The target is a putative pre-16S rRNA nuclease from Candidatus Amesbacteria.

Target sequence: MNYLGIDYGLKKTGLAIADGPLAEPLAIVDTDTVLTYLTHIIEKLGIDELVIGQPEGEIAPQVRKFADEKLTALRLPVHVVDETLSSADARRALLHTTQSRRKAGEHAVAAALILQSWLDSDRRKL

Starting nanobody, numbered sequentially along its chain: QVQLQESGGGLVQPGGSLRLSCAASGFTFDDYQWSWVRQAPGEGREWVSDIDWNTGETFYADSVKGRFTIARDNVKNTLYLLMDSLKSDDTAVYYCARQDIDEDGILIVSFHWGQGTQVTVSS

Modelled complex:
Amino acid sequence: MNYLGIDYGLKKTGLAIADGPLAEPLAIVDTDTVLTYLTHIIEKLGIDELVIGQPEGEIAPQVRKFADEKLTALRLPVHVVDETLSSADARRALLHTTQSRRKAGEHAVAAALILQSWLDSDRRKL
Amino acid sequence: QVQLQESGGGLVQPGGSLRLSCAASGFTFDDYQWSWVRQAPGEGREWVSDIDWNTGETFYADSVKGRFTIARDNVKNTLYLLMDSLKSDDTAVYYCARQDIDEDGILIVSFHWGQGTQVTVSS
């Protein structure tokens, strides 16, 4: 079963994939094209279910709207995970990497952490 | 710097054909995922097709499958979209786009958009 993890941001959205027990960073996408890219990658990679982080703070309404209105239109199960992670946490997870690598990978790593958290929890059975 | 130039658009009747081109300067197309993306007036972008430049593997959106063909020319550093059996729904500005790959294999789908080329299918 193939899962896609999503770290939605206002400008950039990170994606991660799992075809087994481990989530891997996949991509960083301009958010203004993200729904189009999701339709593409879901078909191309055979994605069965979606996992999206629900952050706290000012972006939370936009993430809820995106999940409720746009992701549900893709007709796949959508799992929502409370984010305890942020861009700062993703940067810490990238410690000991180059500066350019850290910036390029930040949102994709966050998506992988979100997806991994869901895979490891009992929530996938609820 | 990457410079992308789309061309080959125009006005065509339903059922007609066009060939779009995307030329690049300042780098080669090697080792990247390349795509055609379109945007109709007042609508969002639609991913039309992509090609892995190195392996030649292709993908097509269901809306164009069987009618469009993506192709590459490694010598000329040119990406093509061959469009047959055009319909009014294909009316859009067509852009070529590149997905960079970072040193960890993460796709950077952060487009260096060209100006696009207009395709208009009208009777």

All structures and binding outcomes here are computed predictions, and none has been measured.

The first mutant carries S110→F in the nanobody's CDR3, where the serine hydrogen-bonds to target K12. Predicted binding is greatly reduced, so the starting design remains the current lead. No reliable bound arrangement emerges. The ring cannot make serine's hydrogen bond and may fit poorly in the loop as it stands.

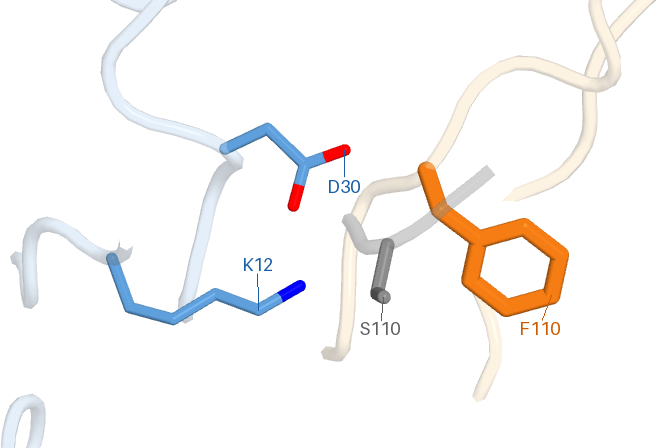
S110→F near target K12 and D30, with the old side chain gray, the new one orange and target residues blue. Throughout, dashed lines are the polar contacts of just the one model drawn; the text follows the consensus of the predictions, so the two can differ.

W34→M changes a CDR1 residue with no stable target contact. This mutant is a much poorer predicted binder and cannot be placed with confidence. Tryptophan may support the nanobody's own fold.

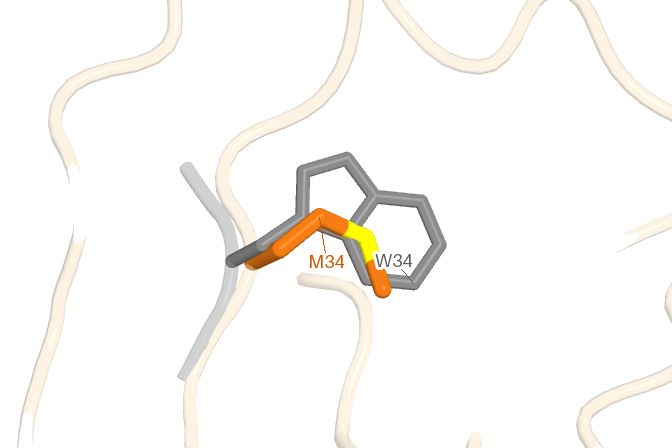
W34→M overlaid on the lead's pose, with no target residue close enough to show.

Two CDR3 swaps come together: D104→N, at a position without steady contact, and I108→D, where isoleucine rests against target A104. Predicted binding is sharply reduced. The pose is uncertain, and this pair alone cannot show which swap is responsible.

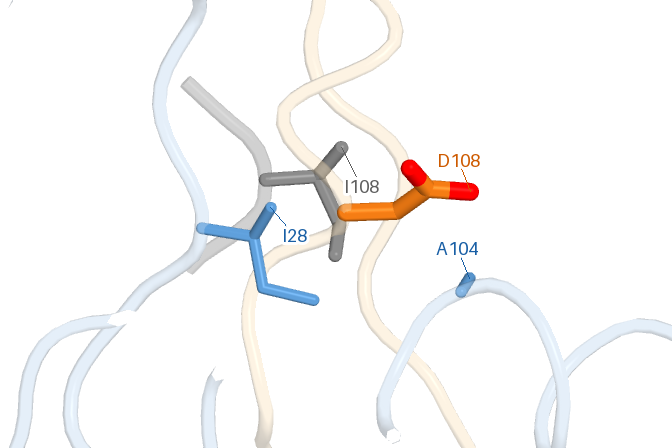
I108→D beside target I28 and A104.

F59→K replaces a CDR2 ring lying against the target's helical H40, E43 and K44, while S110→G removes the hydroxyl bonded to target K12. The result is a far poorer predicted binder with no dependable pose. Lysine might be repelled by target K44, and glycine might loosen CDR3.

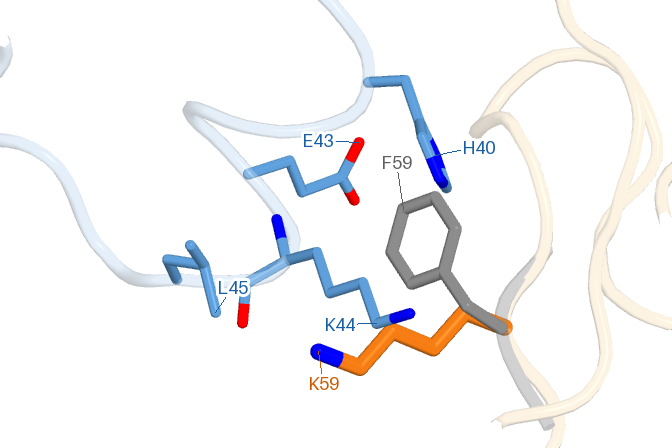
F59→K overlaid on the lead's pose, near target H40, E43, K44 and L45.

Next, D104→S alters the noncontacting aspartate, and I108→Q alters the side chain touching target A104. Predicted binding is reduced. The geometry is unresolved, though polar glutamine may suit that nonpolar contact less well.

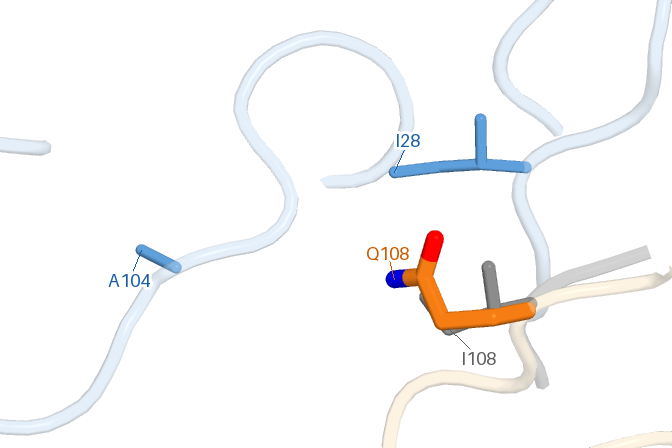
I108→Q with target I28 and A104.

I108→D is now made alone, again replacing the contact with target A104. This is a poorer predicted binder, with no clear pose. A charge is plausibly costly where a hydrocarbon side chain used to pack.

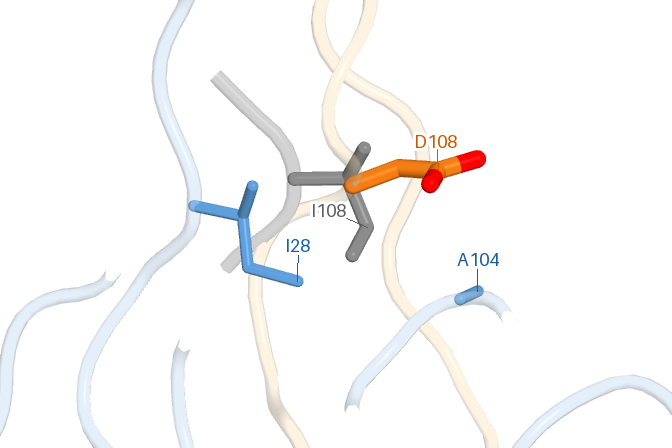
I108→D near target I28 and A104.

D104→N alone neutralizes the CDR3 aspartate that has no steady partner. Predicted binding is improved, and this mutant becomes the current lead. N104 only grazes target R101, while binder F111 gains packing against target T33, so the benefit may come indirectly through loop positioning. The effects do not simply add, since pairing this swap with I108→D fares worse than I108→D alone.

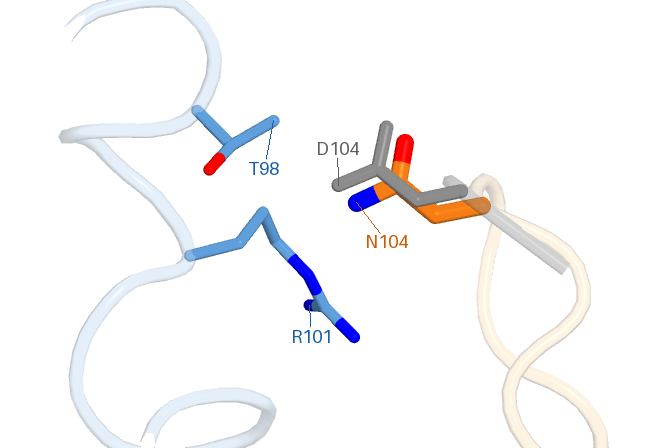
D104→N with target T98 and R101.

In CDR2, D50→Q replaces an aspartate that hydrogen-bonds to target H40 and forms a salt bridge with target K44. Predicted binding is greatly reduced. No convincing complex emerges, perhaps because neutral glutamine deprives that lysine of a charge partner.

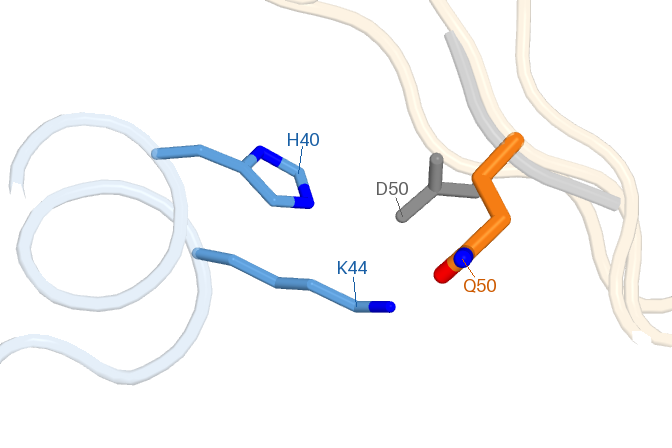
D50→Q overlaid on the lead's pose, beside target H40 and K44.

F59→L changes the ring against target H40, E43 and K44, and S110→H changes a serine that now only brushes target K12 and D30. The mutant is a much poorer predicted binder whose placement is uncertain. Lost aromatic surface, crowding in CDR3 or both could be responsible.

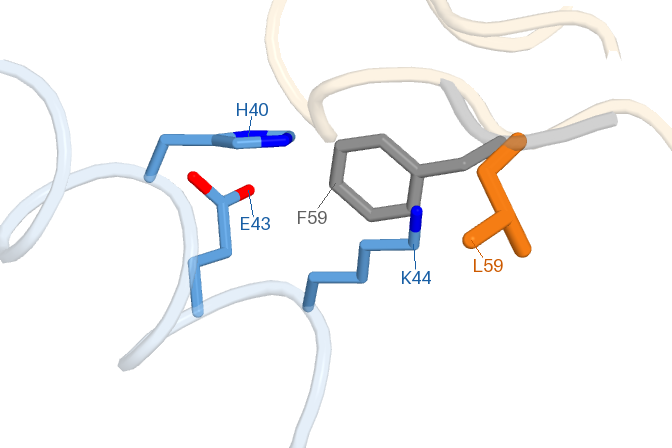
F59→L overlaid on the lead's pose, with target H40, E43 and K44.

S110→F returns on the N104 lead, replacing the serine's faint contacts with target K12 and D30. Predicted binding is again strongly reduced, with no trustworthy pose. Since serine makes so little contact here, trouble accommodating the ring seems likelier than a lost bond.

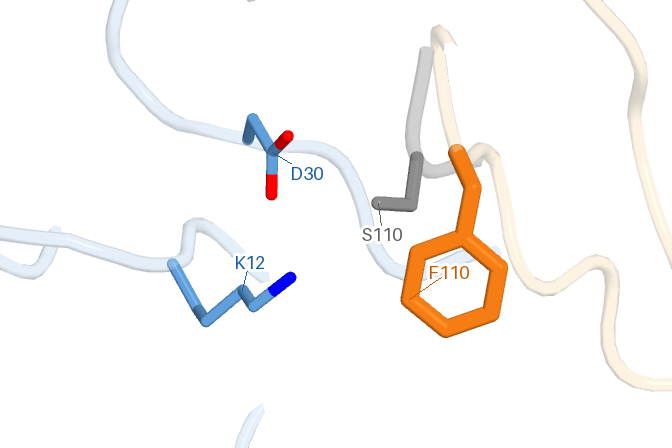
S110→F beside target K12 and D30.

S110→F is next paired with F111→G. The serine skims target K12 and D30, while F111 lies against target T33 and makes a backbone hydrogen bond to target D30. Predicted binding is improved, and both swaps enter the current lead.

F110 now packs against target V29 and T33, and G111 has no steady contact. Framework R45 gains packing and a salt bridge with target D30, plus a backbone hydrogen bond to target D32. Binder D50 loses its salt bridge to target K44, and target E43 loses both its contact with binder F59 and its unfavorable closeness to binder D62. Glycine probably gives the neighboring ring room or flexibility, although F111→G is never tested alone.

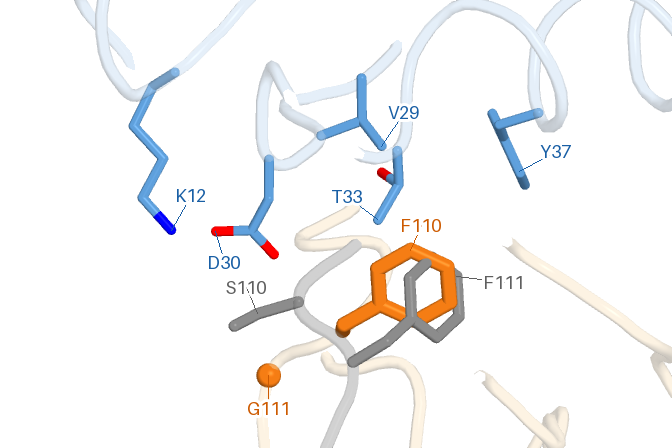
S110→F and F111→G with target K12, V29, D30, T33 and Y37.

Q33→D changes a CDR1 residue in light contact with target H40 and K44, while D50→Q changes one that packs and hydrogen-bonds with target H40. This better predicted binder becomes the current lead. D33 forms a salt bridge with target K44, and Q50 keeps the histidine contacts. Glutamine is probably acceptable now because position 50 no longer pairs with the lysine, a role that D33 takes up.

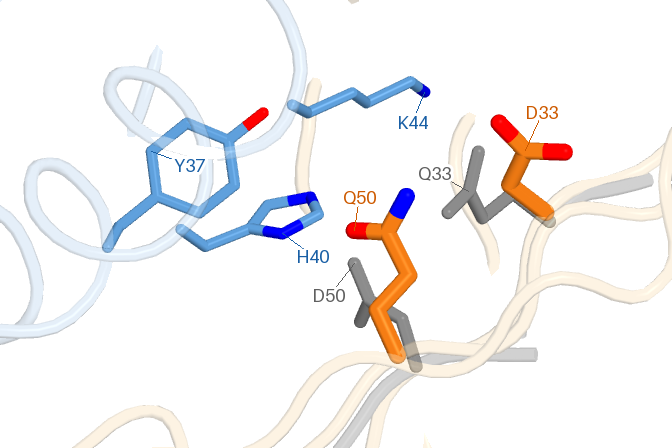
Q33→D and D50→Q with target Y37, H40 and K44.

L107→I alters a CDR3 residue that touches target A27 and pairs its backbone with target strand residues L26 and I28. Alongside it, F110→L replaces the ring on target V29 and T33. Predicted binding is greatly reduced. I107 keeps leucine's contacts, but L110 rests on target D30 instead, and binder V109 loses its packing against target I28. Poorer nonpolar packing is a likely cause, though neither swap is isolated.

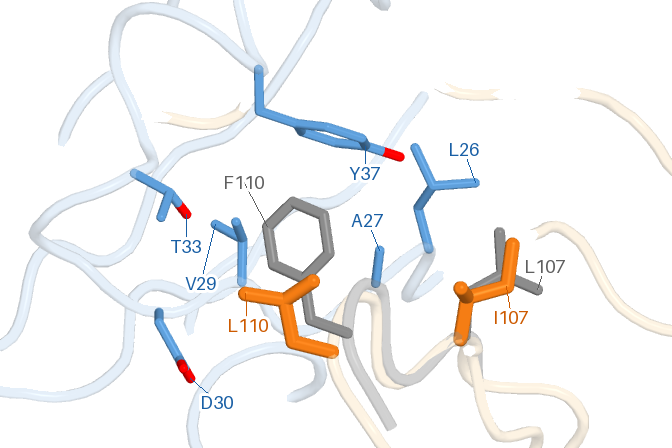
L107→I and F110→L with target L26, A27, V29, D30, T33 and Y37.

I108→D is tried on this lead, where isoleucine sits against target I28. Predicted binding is reduced. D108 retains that contact and gains a salt bridge to target K12, but lies near the like charge of target D30. Binder I106 and V109 also stop packing against target I28. These costs appear to outweigh the new bridge.

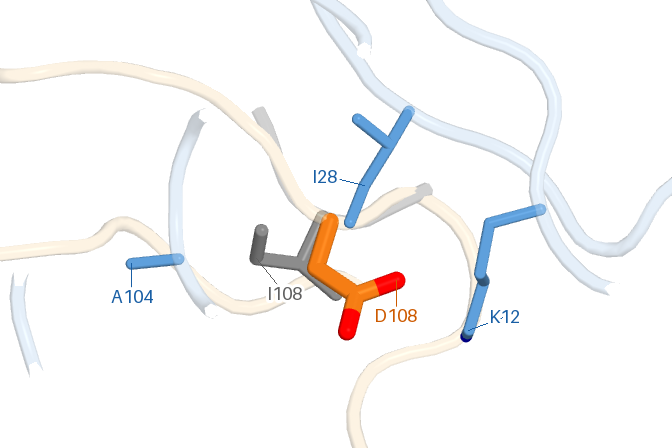
I108→D with target K12, I28 and A104.

W53→G removes a large CDR2 side chain that has no lasting target contact. Predicted binding is essentially unchanged, and the lead is kept. Glycine makes no contact either, suggesting that this ring contributes little to the interface.

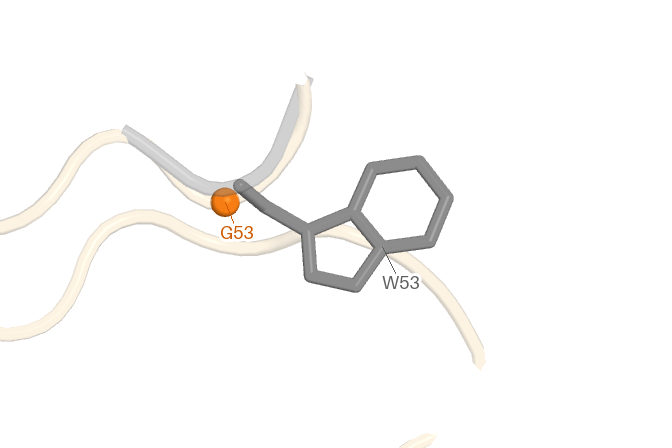
W53→G, with no target residue near enough to draw.

I106→E changes a CDR3 side chain nestled among target P25, A27, I28, G105 and A108, while F110→V shrinks the one on target V29 and T33. The mutant is a far poorer predicted binder and lacks a reliable pose. Glutamate probably suits the nonpolar patch badly, and valine may not reach as far as the ring.

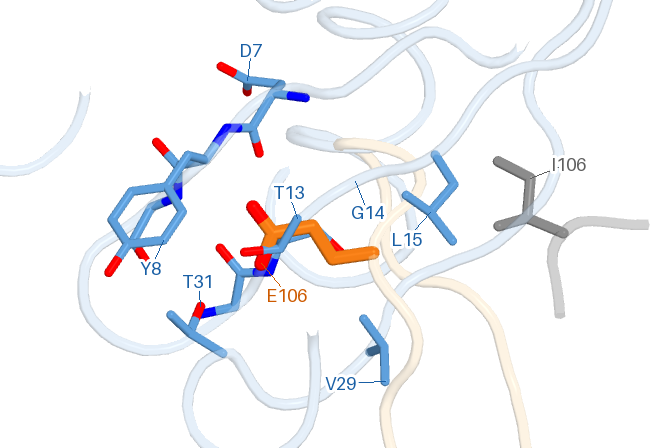
I106→E overlaid on the lead's pose, with target residues including D7, Y8, K12, L15 and V29.

N54→K, at a CDR2 position without steady contact, accompanies I108→D, which replaces the isoleucine against target I28. Predicted binding is about unchanged, so neither swap is kept. D108 shows the same salt bridge, nearby like charge and neighboring packing losses as before. K54 seems to offset the penalty, but it finds no steady partner, so the contacts do not explain why.

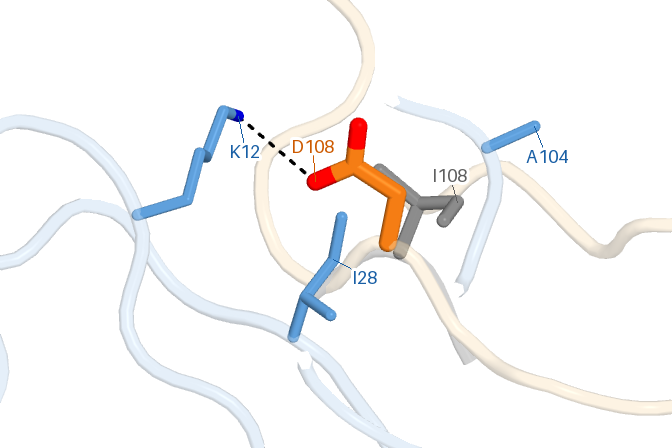
I108→D beside target K12, I28 and A104.

L107→R changes the residue that touches target A27 and backbone-pairs with target L26 and I28, while F110→N replaces the ring against target V29 and T33. Predicted binding is sharply reduced. R107 keeps its other contacts but loses the bond to target L26, and N110 has no steady contact. Weaker strand pairing and lost packing may both contribute.

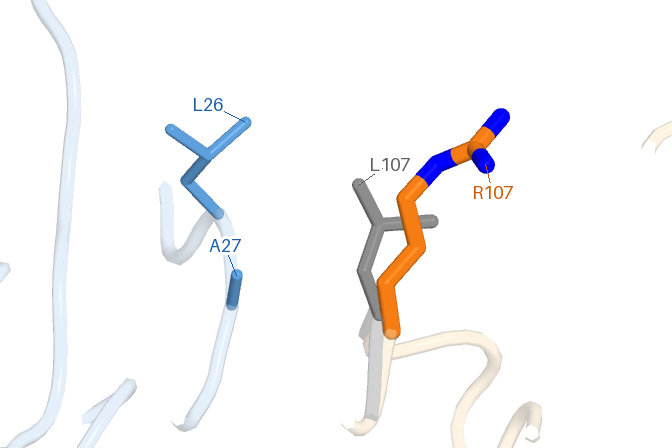
L107→R with target L26 and A27.

The best design overall carries Q33→D, D50→Q, D104→N, S110→F and F111→G. It is a far better predicted binder than the start, and its modelled interface is moderately confident.

Final sequence: QVQLQESGGGLVQPGGSLRLSCAASGFTFDDYDWSWVRQAPGEGREWVSQIDWNTGETFYADSVKGRFTIARDNVKNTLYLLMDSLKSDDTAVYYCARQDIDENGILIVFGHWGQGTQVTVSS

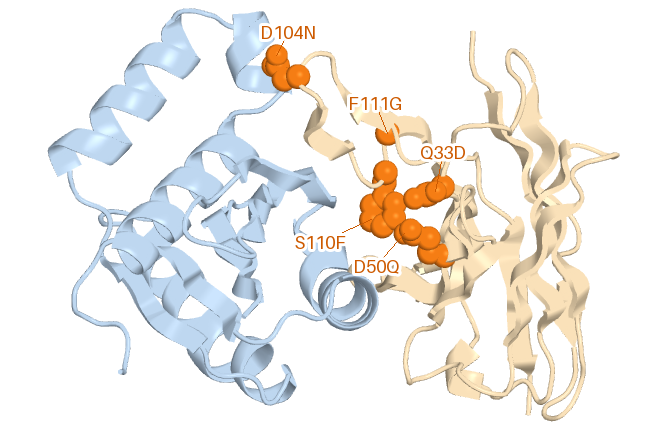
The final complex, with the target pale blue, the binder pale orange and side chains that differ from the start as orange spheres.

The predictions favor a CDR3 that pairs with the target's strand at L26 and I28, using the backbones of binder L107 and V109. Nonpolar side chains surround this pairing: binder I106 fills the patch between target strand and helix, I108 covers target I28, and V109 meets target I28, V29 and Y37. Binder F110 against target V29 and T33 is also favored, but among these mutants only when G111 accompanies it.

Along the target's helix, the models favor aromatic packing and matched charges. Binder W47 covers target T36, Y37 and H40, and binder F59 covers target H40 and K44. Binder Q50 hydrogen-bonds to that histidine, while acidic D33 and D52 pair with the lysine. Framework R45 pairs with target D30 and D32, and framework K65 with target E43, though no swap tests the framework contacts.

The predictions argue against aspartate at binder 108 alone, methionine in place of W34, and neutralizing D50 while it is the charge partner of target K44. Mutants that change F59, I106 or L107, or replace F110, also fare poorly, although that evidence comes only from paired swaps.